User: An exposed phenylalanine on a strand marks this site on UDP-N-acetylmuramate--alanine ligase from the FCB group. How does the starting nanobody meet it?

Target, possibly a single domain: MESLFSYGTLQYRKVQIETFGRILNGTNDILIGYKLKELKIKNQDVINTSGEENHPIIYKTENKSDFIKGILFKVYKEEIILSDKYEACNYKRINLKFQSGKSGWVYVEK

Starting nanobody: QVQLQESGGGVVGPGGSLRLACAFSGRTDIIDAIAWFRQTPGEERDFVAAILANIPGTSYGDFVEGRFTITRDNAKNTVNLQMNFLKPEDTADYYCAARLSDRFNTDYRYWGQGTQVTVSS

This is the structural model for those sequences.
């Protein structure tokens, strides 16, 4: 099982069903040193799935005053490939450690 | 739509303690986090500590070195900063700030007026 941290539309039930074919299980967690900003999505398939043209994206600041709240989901290894297709070209995926001490995959600004 | 008021500042000797309070009012239901910052004249603000409003989570600036503890009292709509083992370099204006729940923004938008802490021999 892999861990996948979501602060955005991957938390939506519709997105989970269309991307993974199931509802994911997860726990609250916190990523320190990152800030949110808005990203306008141009990929119509992504917009149709999320129902939104504007998605959150995070970037590193290294400031301990900067927190991102999210949900750390348990996913199968093959489901990471599906999430990569949904998040598309605007994000990169890296592995980070959260305030809980757990590690997992996160989509961040390239 | 959020108002913040600091209190508890004062003068103390080296090694002493102070307890700051940040009272918040207005749209408190949408507050996501409360933080303390400090500033000396002519310098940029330094991050002191932050606490999440609705779930466990705290963060501290490196200079704190375990000397300060941030806590919240949701019943009183206050966040407190217990400051122990104070040093002359802790002398500053201390500000509390709030960030709101927002899908696209994590900036601290609301700020109090500040409370002065002076550590002198």
């Amino acid at each position: 099982m892999e861990s996948l941290f979501s602060y955005g539309t991957l938390q939506y039930r519709k997105v989970q069903i269309e991307t993974f074919g199931r509802i994911l299980n997860g726990t609250n967690d916190i990523l320190i040193g990152y800030k949110l900003k808005e990203l306008k999505i141009k990929n119509q398939d992504v917009i149709n799935t999320s129902g939104e043209e504007n998605h959150p994206i995070i970037y590193k600041t290294e400031n301990k005053s900067d927190f991102i709240k999210g949900i750390l989901f348990k996913v199968y290894k093959e489901e990471i490939i599906l999430s990569d297709k949904y998040e598309a070209c605007n994000y990169k995926r890296i592995n980070l450690k959260f305030q809980s001490g757990k590690s997992g995959w996160v989509y961040v600004e390239k | 739509q959020v108002q913040l008021q600091e209190s508890g500042g004062g003068v103390v000797g080296p090694g002493g303690s102070l307890r700051l309070a940040c009272a918040f009012s207005g749209r408190t239901d949408i507050i996501d986090a409360i933080a303390w910052f400090r500033q000396t004249p002519g310098e940029e603000r330094d991050f002191v500590a932050a606490i999440l409003a609705n779930i466990p989570g705290t963060s501290y600036g490196d200079f704190v070195e375990g000397r300060f503890t941030i806590t919240r009292d949701n019943a009183k709509n206050t966040v407190n900063l217990q400051m122990n083992f104070l040093k002359p370099e802790d002398t500053a204006d201390y500000y509390c700030a709030a960030r709101l729940s927002d899908r696209f923004n994590t900036d601290y938008r609301y700020w109090g007026q500040g409370t002065q802490v002076t550590v002198s021999s």

Reply: All structures and outcomes here are computed, and none comes from a binding measurement. Numbering runs sequentially along each chain, without an antibody scheme.

That phenylalanine is target Phe67, and binder Ala50 and Arg99 rest against it. Binder Asp32, Asp62 and Asp107 form salt bridges with target Lys69, Lys64 and Lys35, respectively. CDR2 lies over target Ile30 and Lys69, while CDR3 reaches across to target Leu36, Glu38 and Pro56. Each round is compared with the reference, meaning the best design so far.

User: What does L52P do in CDR2?

Reply: The predicted effect is positive, and this design becomes the reference. Leucine lies against target Ile30 and Lys69, whereas proline touches Phe67 and Lys69. The backbone of binder Ala53 gains a hydrogen bond to target Lys69, and binder Ile55 reaches target Asn28, although binder Thr58 loses its bond to target Gln99. The compact, rigid ring may help the loop settle.

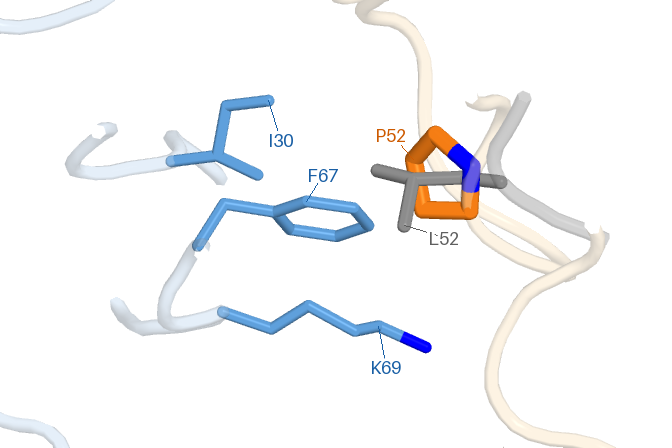
L52P beside target Ile30, Phe67 and Lys69, with the old side chain gray, the new one orange and target residues blue. Each close-up shows one of several predicted models, with close polar atoms joined by dashes; some don't hold up in repeat predictions, and the text doesn't count them.

User: And P52S/S59M?

Reply: Together they have a neutral predicted effect, so the reference stays. Ser52 still touches target Phe67 and hydrogen bonds to Lys69. Met59 exchanges serine's bond to the target Lys64 backbone for nonpolar contact with Ile32 and Phe67. Gains and losses may cancel.

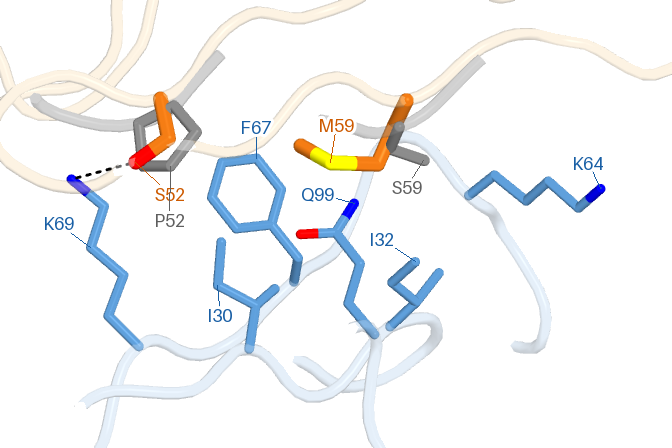
P52S/S59M with target Ile32, Lys64, Phe67 and Lys69.

User: What happens with D107G/Y108L in CDR3?

Reply: The predicted effect is strongly negative. In the reference, Asp107 pairs with target Lys35, and Tyr108 rests on target Ser65 and bonds to its backbone. The variant cannot be placed reliably on the target, so its contacts are unknown. Losing both polar links is a plausible cause, but neither replacement can be singled out.

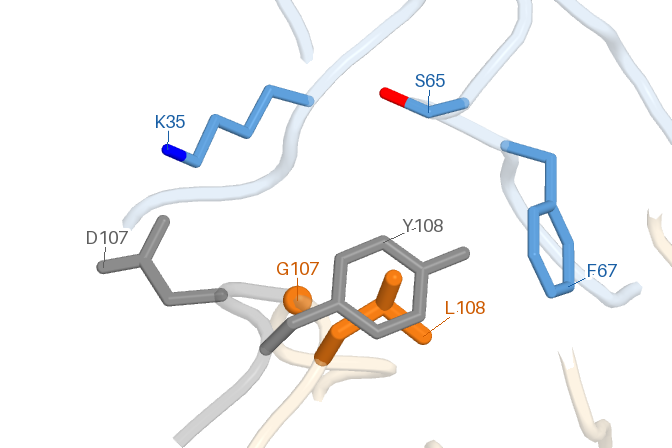
D107G/Y108L with target Lys35, Ser65 and Phe67.

User: How does G57L/R103G/F104T fare?

Reply: This round has a large negative predicted effect. Leu57 in CDR2 adds contact with target Asp29, Ile30 and Gln99. In CDR3, however, Gly103 loses arginine's links to target Tyr12 and Glu52. Phe104 covers target Lys37, Glu38, Asn54, His55 and Pro56, of which threonine keeps only Glu38, and binder Thr106 lets go of target Leu36. The CDR3 losses probably dominate.

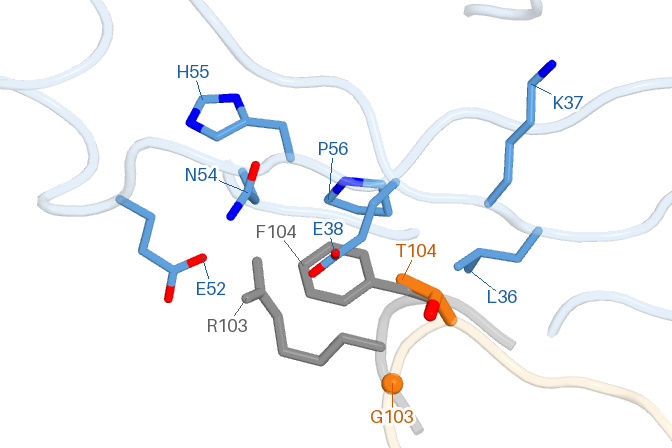
R103G/F104T with target Glu38, Glu52, His55 and Pro56.

User: What about F104S alone?

Reply: Its predicted effect is negative. Serine reaches only target Glu38, and binder Thr106 again loses its hold on target Leu36. This single replacement suggests that the broad aromatic ring both covers its own patch and positions the neighbouring part of CDR3.

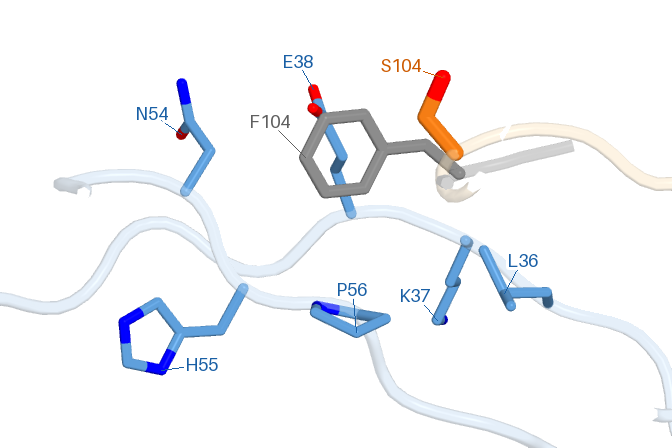
F104S with target Leu36, Glu38, Asn54, His55 and Pro56.

User: What comes of P52F/F104K?

Reply: A strongly negative effect is predicted. Phe52 touches target Ile30, Phe67 and Gln99 but leaves Lys69. Lys104 contacts only target Glu38, with no salt bridge despite their opposite charges. A flexible chain seems a poor substitute for the flat ring, though the added bulk at binder position 52 may also cost something.

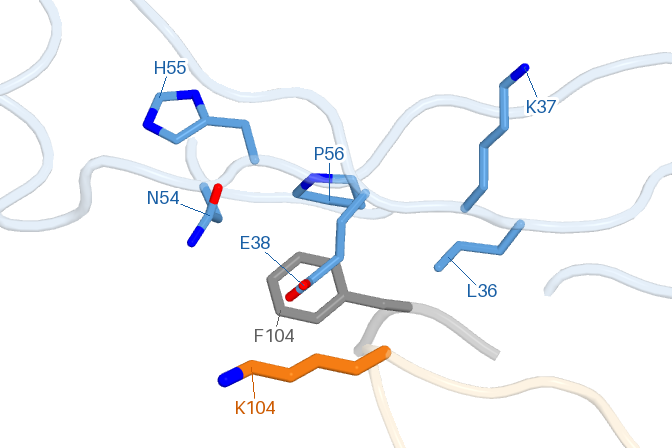
F104K with target Glu38, Asn54, His55 and Pro56.

User: In CDR1, what does A33W do?

Reply: The predicted effect is negative and large. Alanine touches only target Phe67, while tryptophan also spreads onto Ile30 and Lys69. Meanwhile, binder Pro52 loses its contacts with target Phe67 and Lys69, and the hydrogen bond from binder Ala53 disappears. The bulky ring appears to crowd CDR2 out of place.

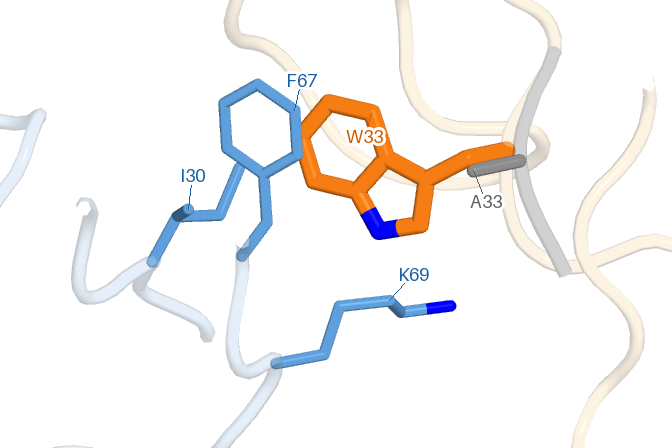
A33W with target Ile30, Phe67 and Lys69.

User: And S59Q?

Reply: Essentially no effect is predicted, and serine stays. Glutamine gives up the bond to the target Lys64 backbone and leans on Ile32 instead. As with methionine, one kind of contact seems able to stand in for another here.

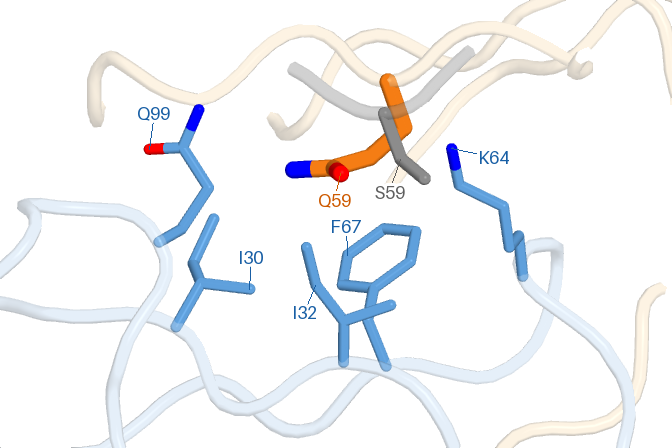
S59Q with target Ile32, Lys64 and Phe67.

User: How does I55L turn out in CDR2?

Reply: It has a negative predicted effect. Leucine keeps isoleucine's contacts with target Asn28 and Lys69 and adds Ile30, while binder Pro52 shifts from target Lys69 to Ile30. These contacts do not explain the decline. Isoleucine's branching close to the backbone may suit the loop better.

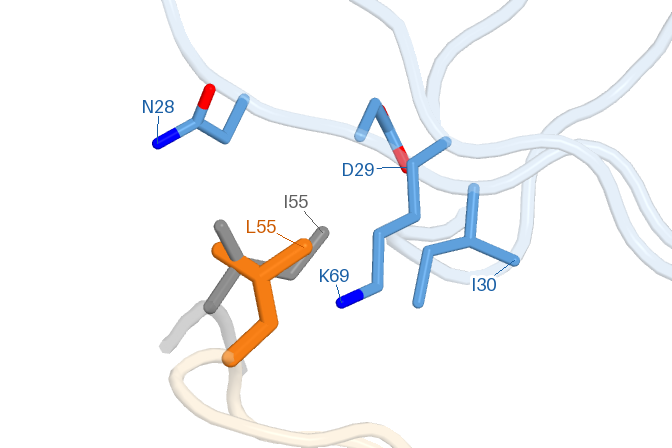
I55L with target Asn28, Ile30 and Lys69.

User: What follows from N54D/T106N?

Reply: Here the predicted effect is positive, and both replacements join Pro52 in the reference. Binder Asn54 has no steady partner, but aspartate forms a salt bridge with target Lys69, which parts from binder Pro52 and Ala53. Thr106 bonds to the backbone of target Leu36 alone. Asparagine, whose amide both donates and accepts hydrogen bonds, reaches the backbones of target Tyr34, Leu36 and Phe67 and also lies against Lys35. This round cannot divide the credit.

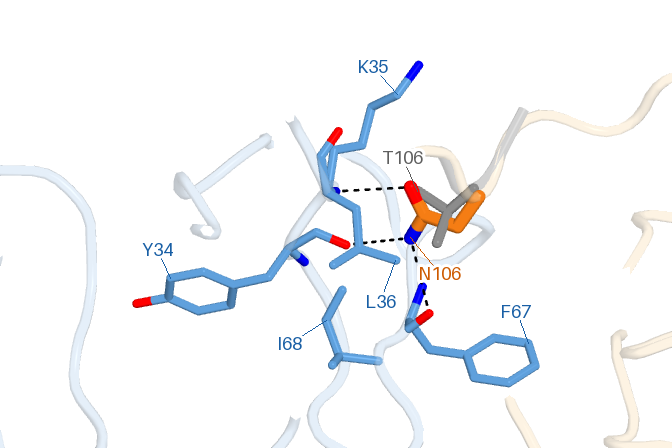
T106N with target Tyr34, Lys35, Leu36 and Phe67.

User: What does N105R do?

Reply: The predicted effect is neutral, so asparagine remains. Either side chain only grazes target Leu36, and the added charge finds no partner from this CDR3 position.

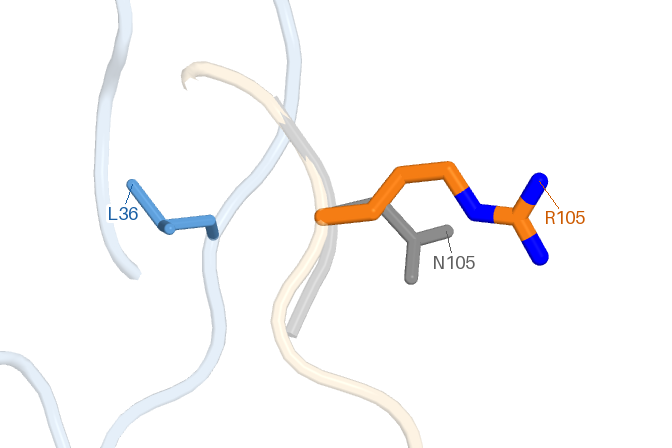
N105R with target Leu36.

User: How about F104I/D107S?

Reply: For this pair, the predicted effect is negative. Ile104 retains target Glu38 but loses Asn54, His55 and Pro56, so being hydrophobic seems insufficient to reproduce the ring's coverage. Ser107 cannot make aspartate's salt bridge to target Lys35. Binder Arg103 and Asn106 also lose bonds to target Tyr12 and Tyr34, respectively. Either replacement could contribute.

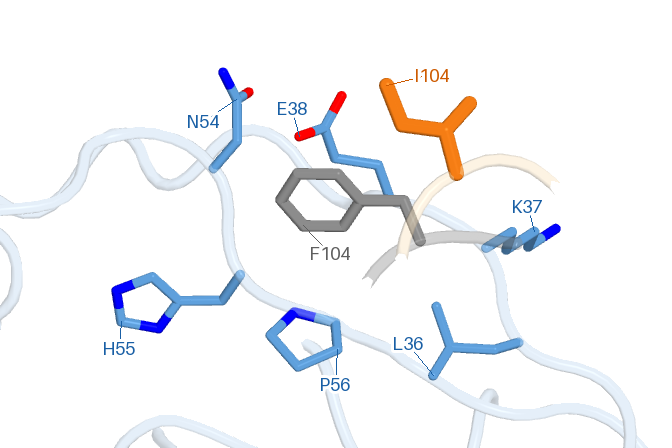
F104I with target Glu38, Asn54, His55 and Pro56.

User: And I55W?

Reply: Its predicted effect is strongly negative. Tryptophan keeps the contacts with target Asn28, Ile30 and Lys69 and adds Asp29, but binder Ala50 separates from target Phe67, and binder Ser59 from target Ile32. The ring may prop CDR2 away from the surface. Taken with leucine's result, this suggests that shape matters more here than extra contact.

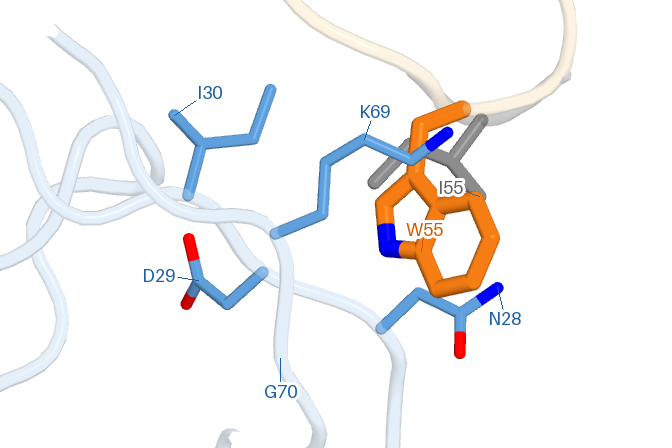
I55W with target Asn28, Asp29, Ile30 and Lys69.

User: What happens with A50M/S59F/R99W?

Reply: A large negative effect is predicted. Met50 and Trp99 both still touch target Phe67, but arginine's bond to its backbone is gone. Phe59 lies on target Ile32 and Gln99 without serine's bond to Lys64. Binder Pro52 also leaves target Phe67, and binder Asp54 loses its salt bridge. Overcrowding is a likely cause, though no single replacement is isolated.

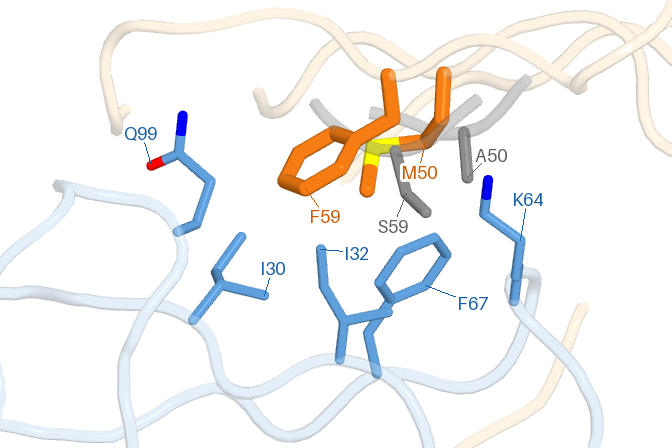
A50M/S59F with target Ile32, Lys64, Phe67 and Gln99.

User: How does P52L/I55W/N106S fare?

Reply: The predicted effect is strongly negative. Leu52 adds target Ile30 to its Phe67 contact, while Trp55 and binder Asp32 no longer rest against target Lys69. Ser106 keeps the backbone bond to target Leu36 but drops those to Tyr34 and Phe67. Since I55W alone does comparable harm, it may be enough to explain this result.

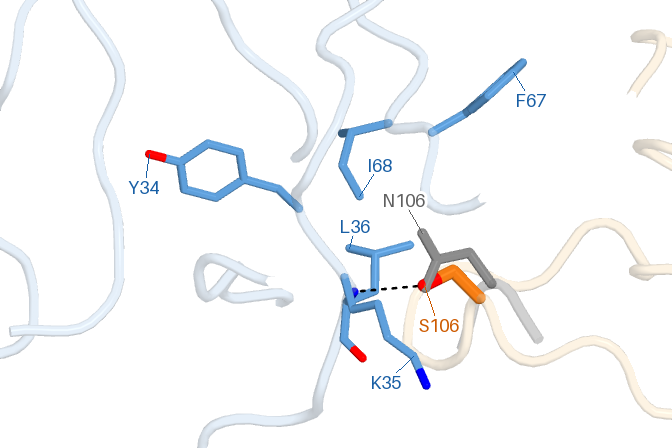
N106S with target Tyr34, Leu36 and Phe67.

User: What about N106T, which restores the starting residue?

Reply: The predicted effect is about neutral, and Asn106 stays in the reference. Threonine keeps its hold on target Leu36 but loses the bonds to Tyr34 and Phe67 and the contact with Lys35. Those extras apparently add little, which points to N54D as the likelier source of the earlier gain.

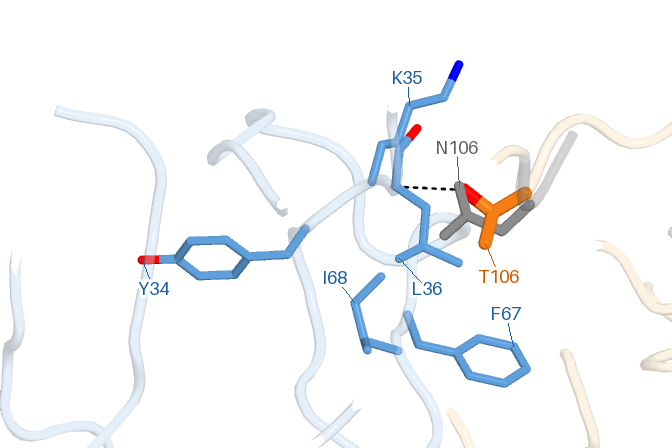
N106T with target Tyr34, Lys35, Leu36 and Phe67.

User: What comes of A53L/S101K/Y108W?

Reply: This round's predicted effect is positive, and all three replacements enter the reference. Trp108 preserves tyrosine's bond to the target Ser65 backbone, while its larger ring rests on Phe67 instead of Ser65. Binder positions 53 and 101 make no lasting target contact before or after. Tryptophan is thus the most visible explanation, but indirect help from the others remains possible.

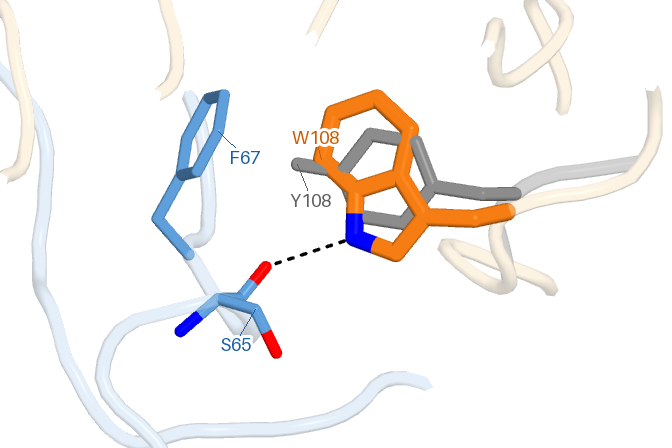
Y108W with target Ser65 and Phe67.

User: And R103K?

Reply: No appreciable effect is predicted, so arginine is kept. Lysine preserves the salt bridge with target Glu52 and loses the hydrogen bond to Tyr12, suggesting that this bond is dispensable while the charge remains.

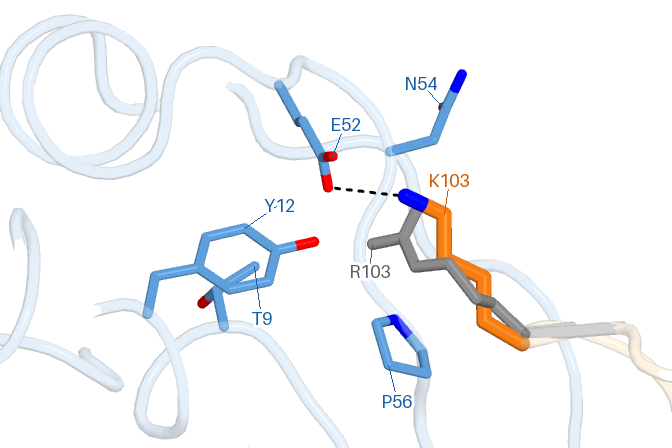
R103K with target Tyr12 and Glu52.

User: Which design is best overall?

Reply: It is the one carrying L52P/A53L/N54D/S101K/T106N/Y108W. Relative to the start, the combined predicted effect is strongly positive, and the interface is modelled with confidence.

Final nanobody: QVQLQESGGGVVGPGGSLRLACAFSGRTDIIDAIAWFRQTPGEERDFVAAIPLDIPGTSYGDFVEGRFTITRDNAKNTVNLQMNFLKPEDTADYYCAARLKDRFNNDWRYWGQGTQVTVSS

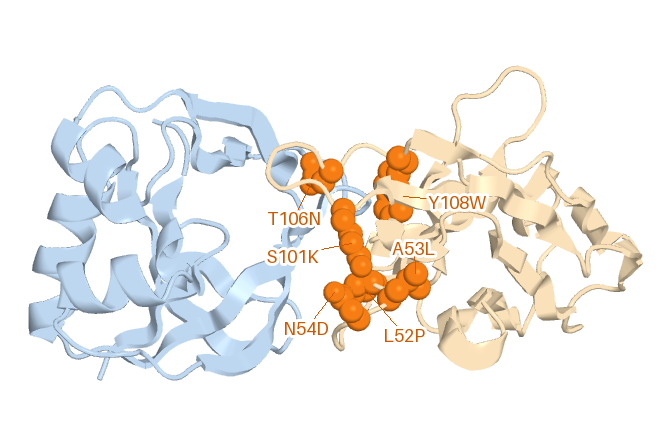
The final complex, with the target pale blue, the binder pale orange and side chains that differ from the start as orange spheres.

User: What does this target want from a binder?

Reply: In CDR3, the predictions favor phenylalanine at binder position 104, covering target Glu38, Asn54, His55 and Pro56. They also favor keeping a positive charge at binder position 103 for target Glu52, and an aromatic hydrogen bond donor at binder position 108 for the target Ser65 backbone. Asparagine and threonine both serve at binder position 106, against target Leu36.

Around target Phe67, the favored binder has compact Ala33, Ala50 and Pro52, with Arg99 bonding to the target backbone and Ile55 nearby. Its acidic residues meet the target's lysines: Asp32 and Asp54 pair with Lys69, Asp62 with Lys64, and Asp107 with Lys35, although these pairs are not tested individually.

The predictions argue against removing the ring at binder position 104, swapping Ile55 for leucine or tryptophan, stripping the polar links at binder positions 107 and 108 together, or crowding target Phe67 from CDR1 and CDR2. Added bulk fares poorly where it costs neighbouring residues their contacts.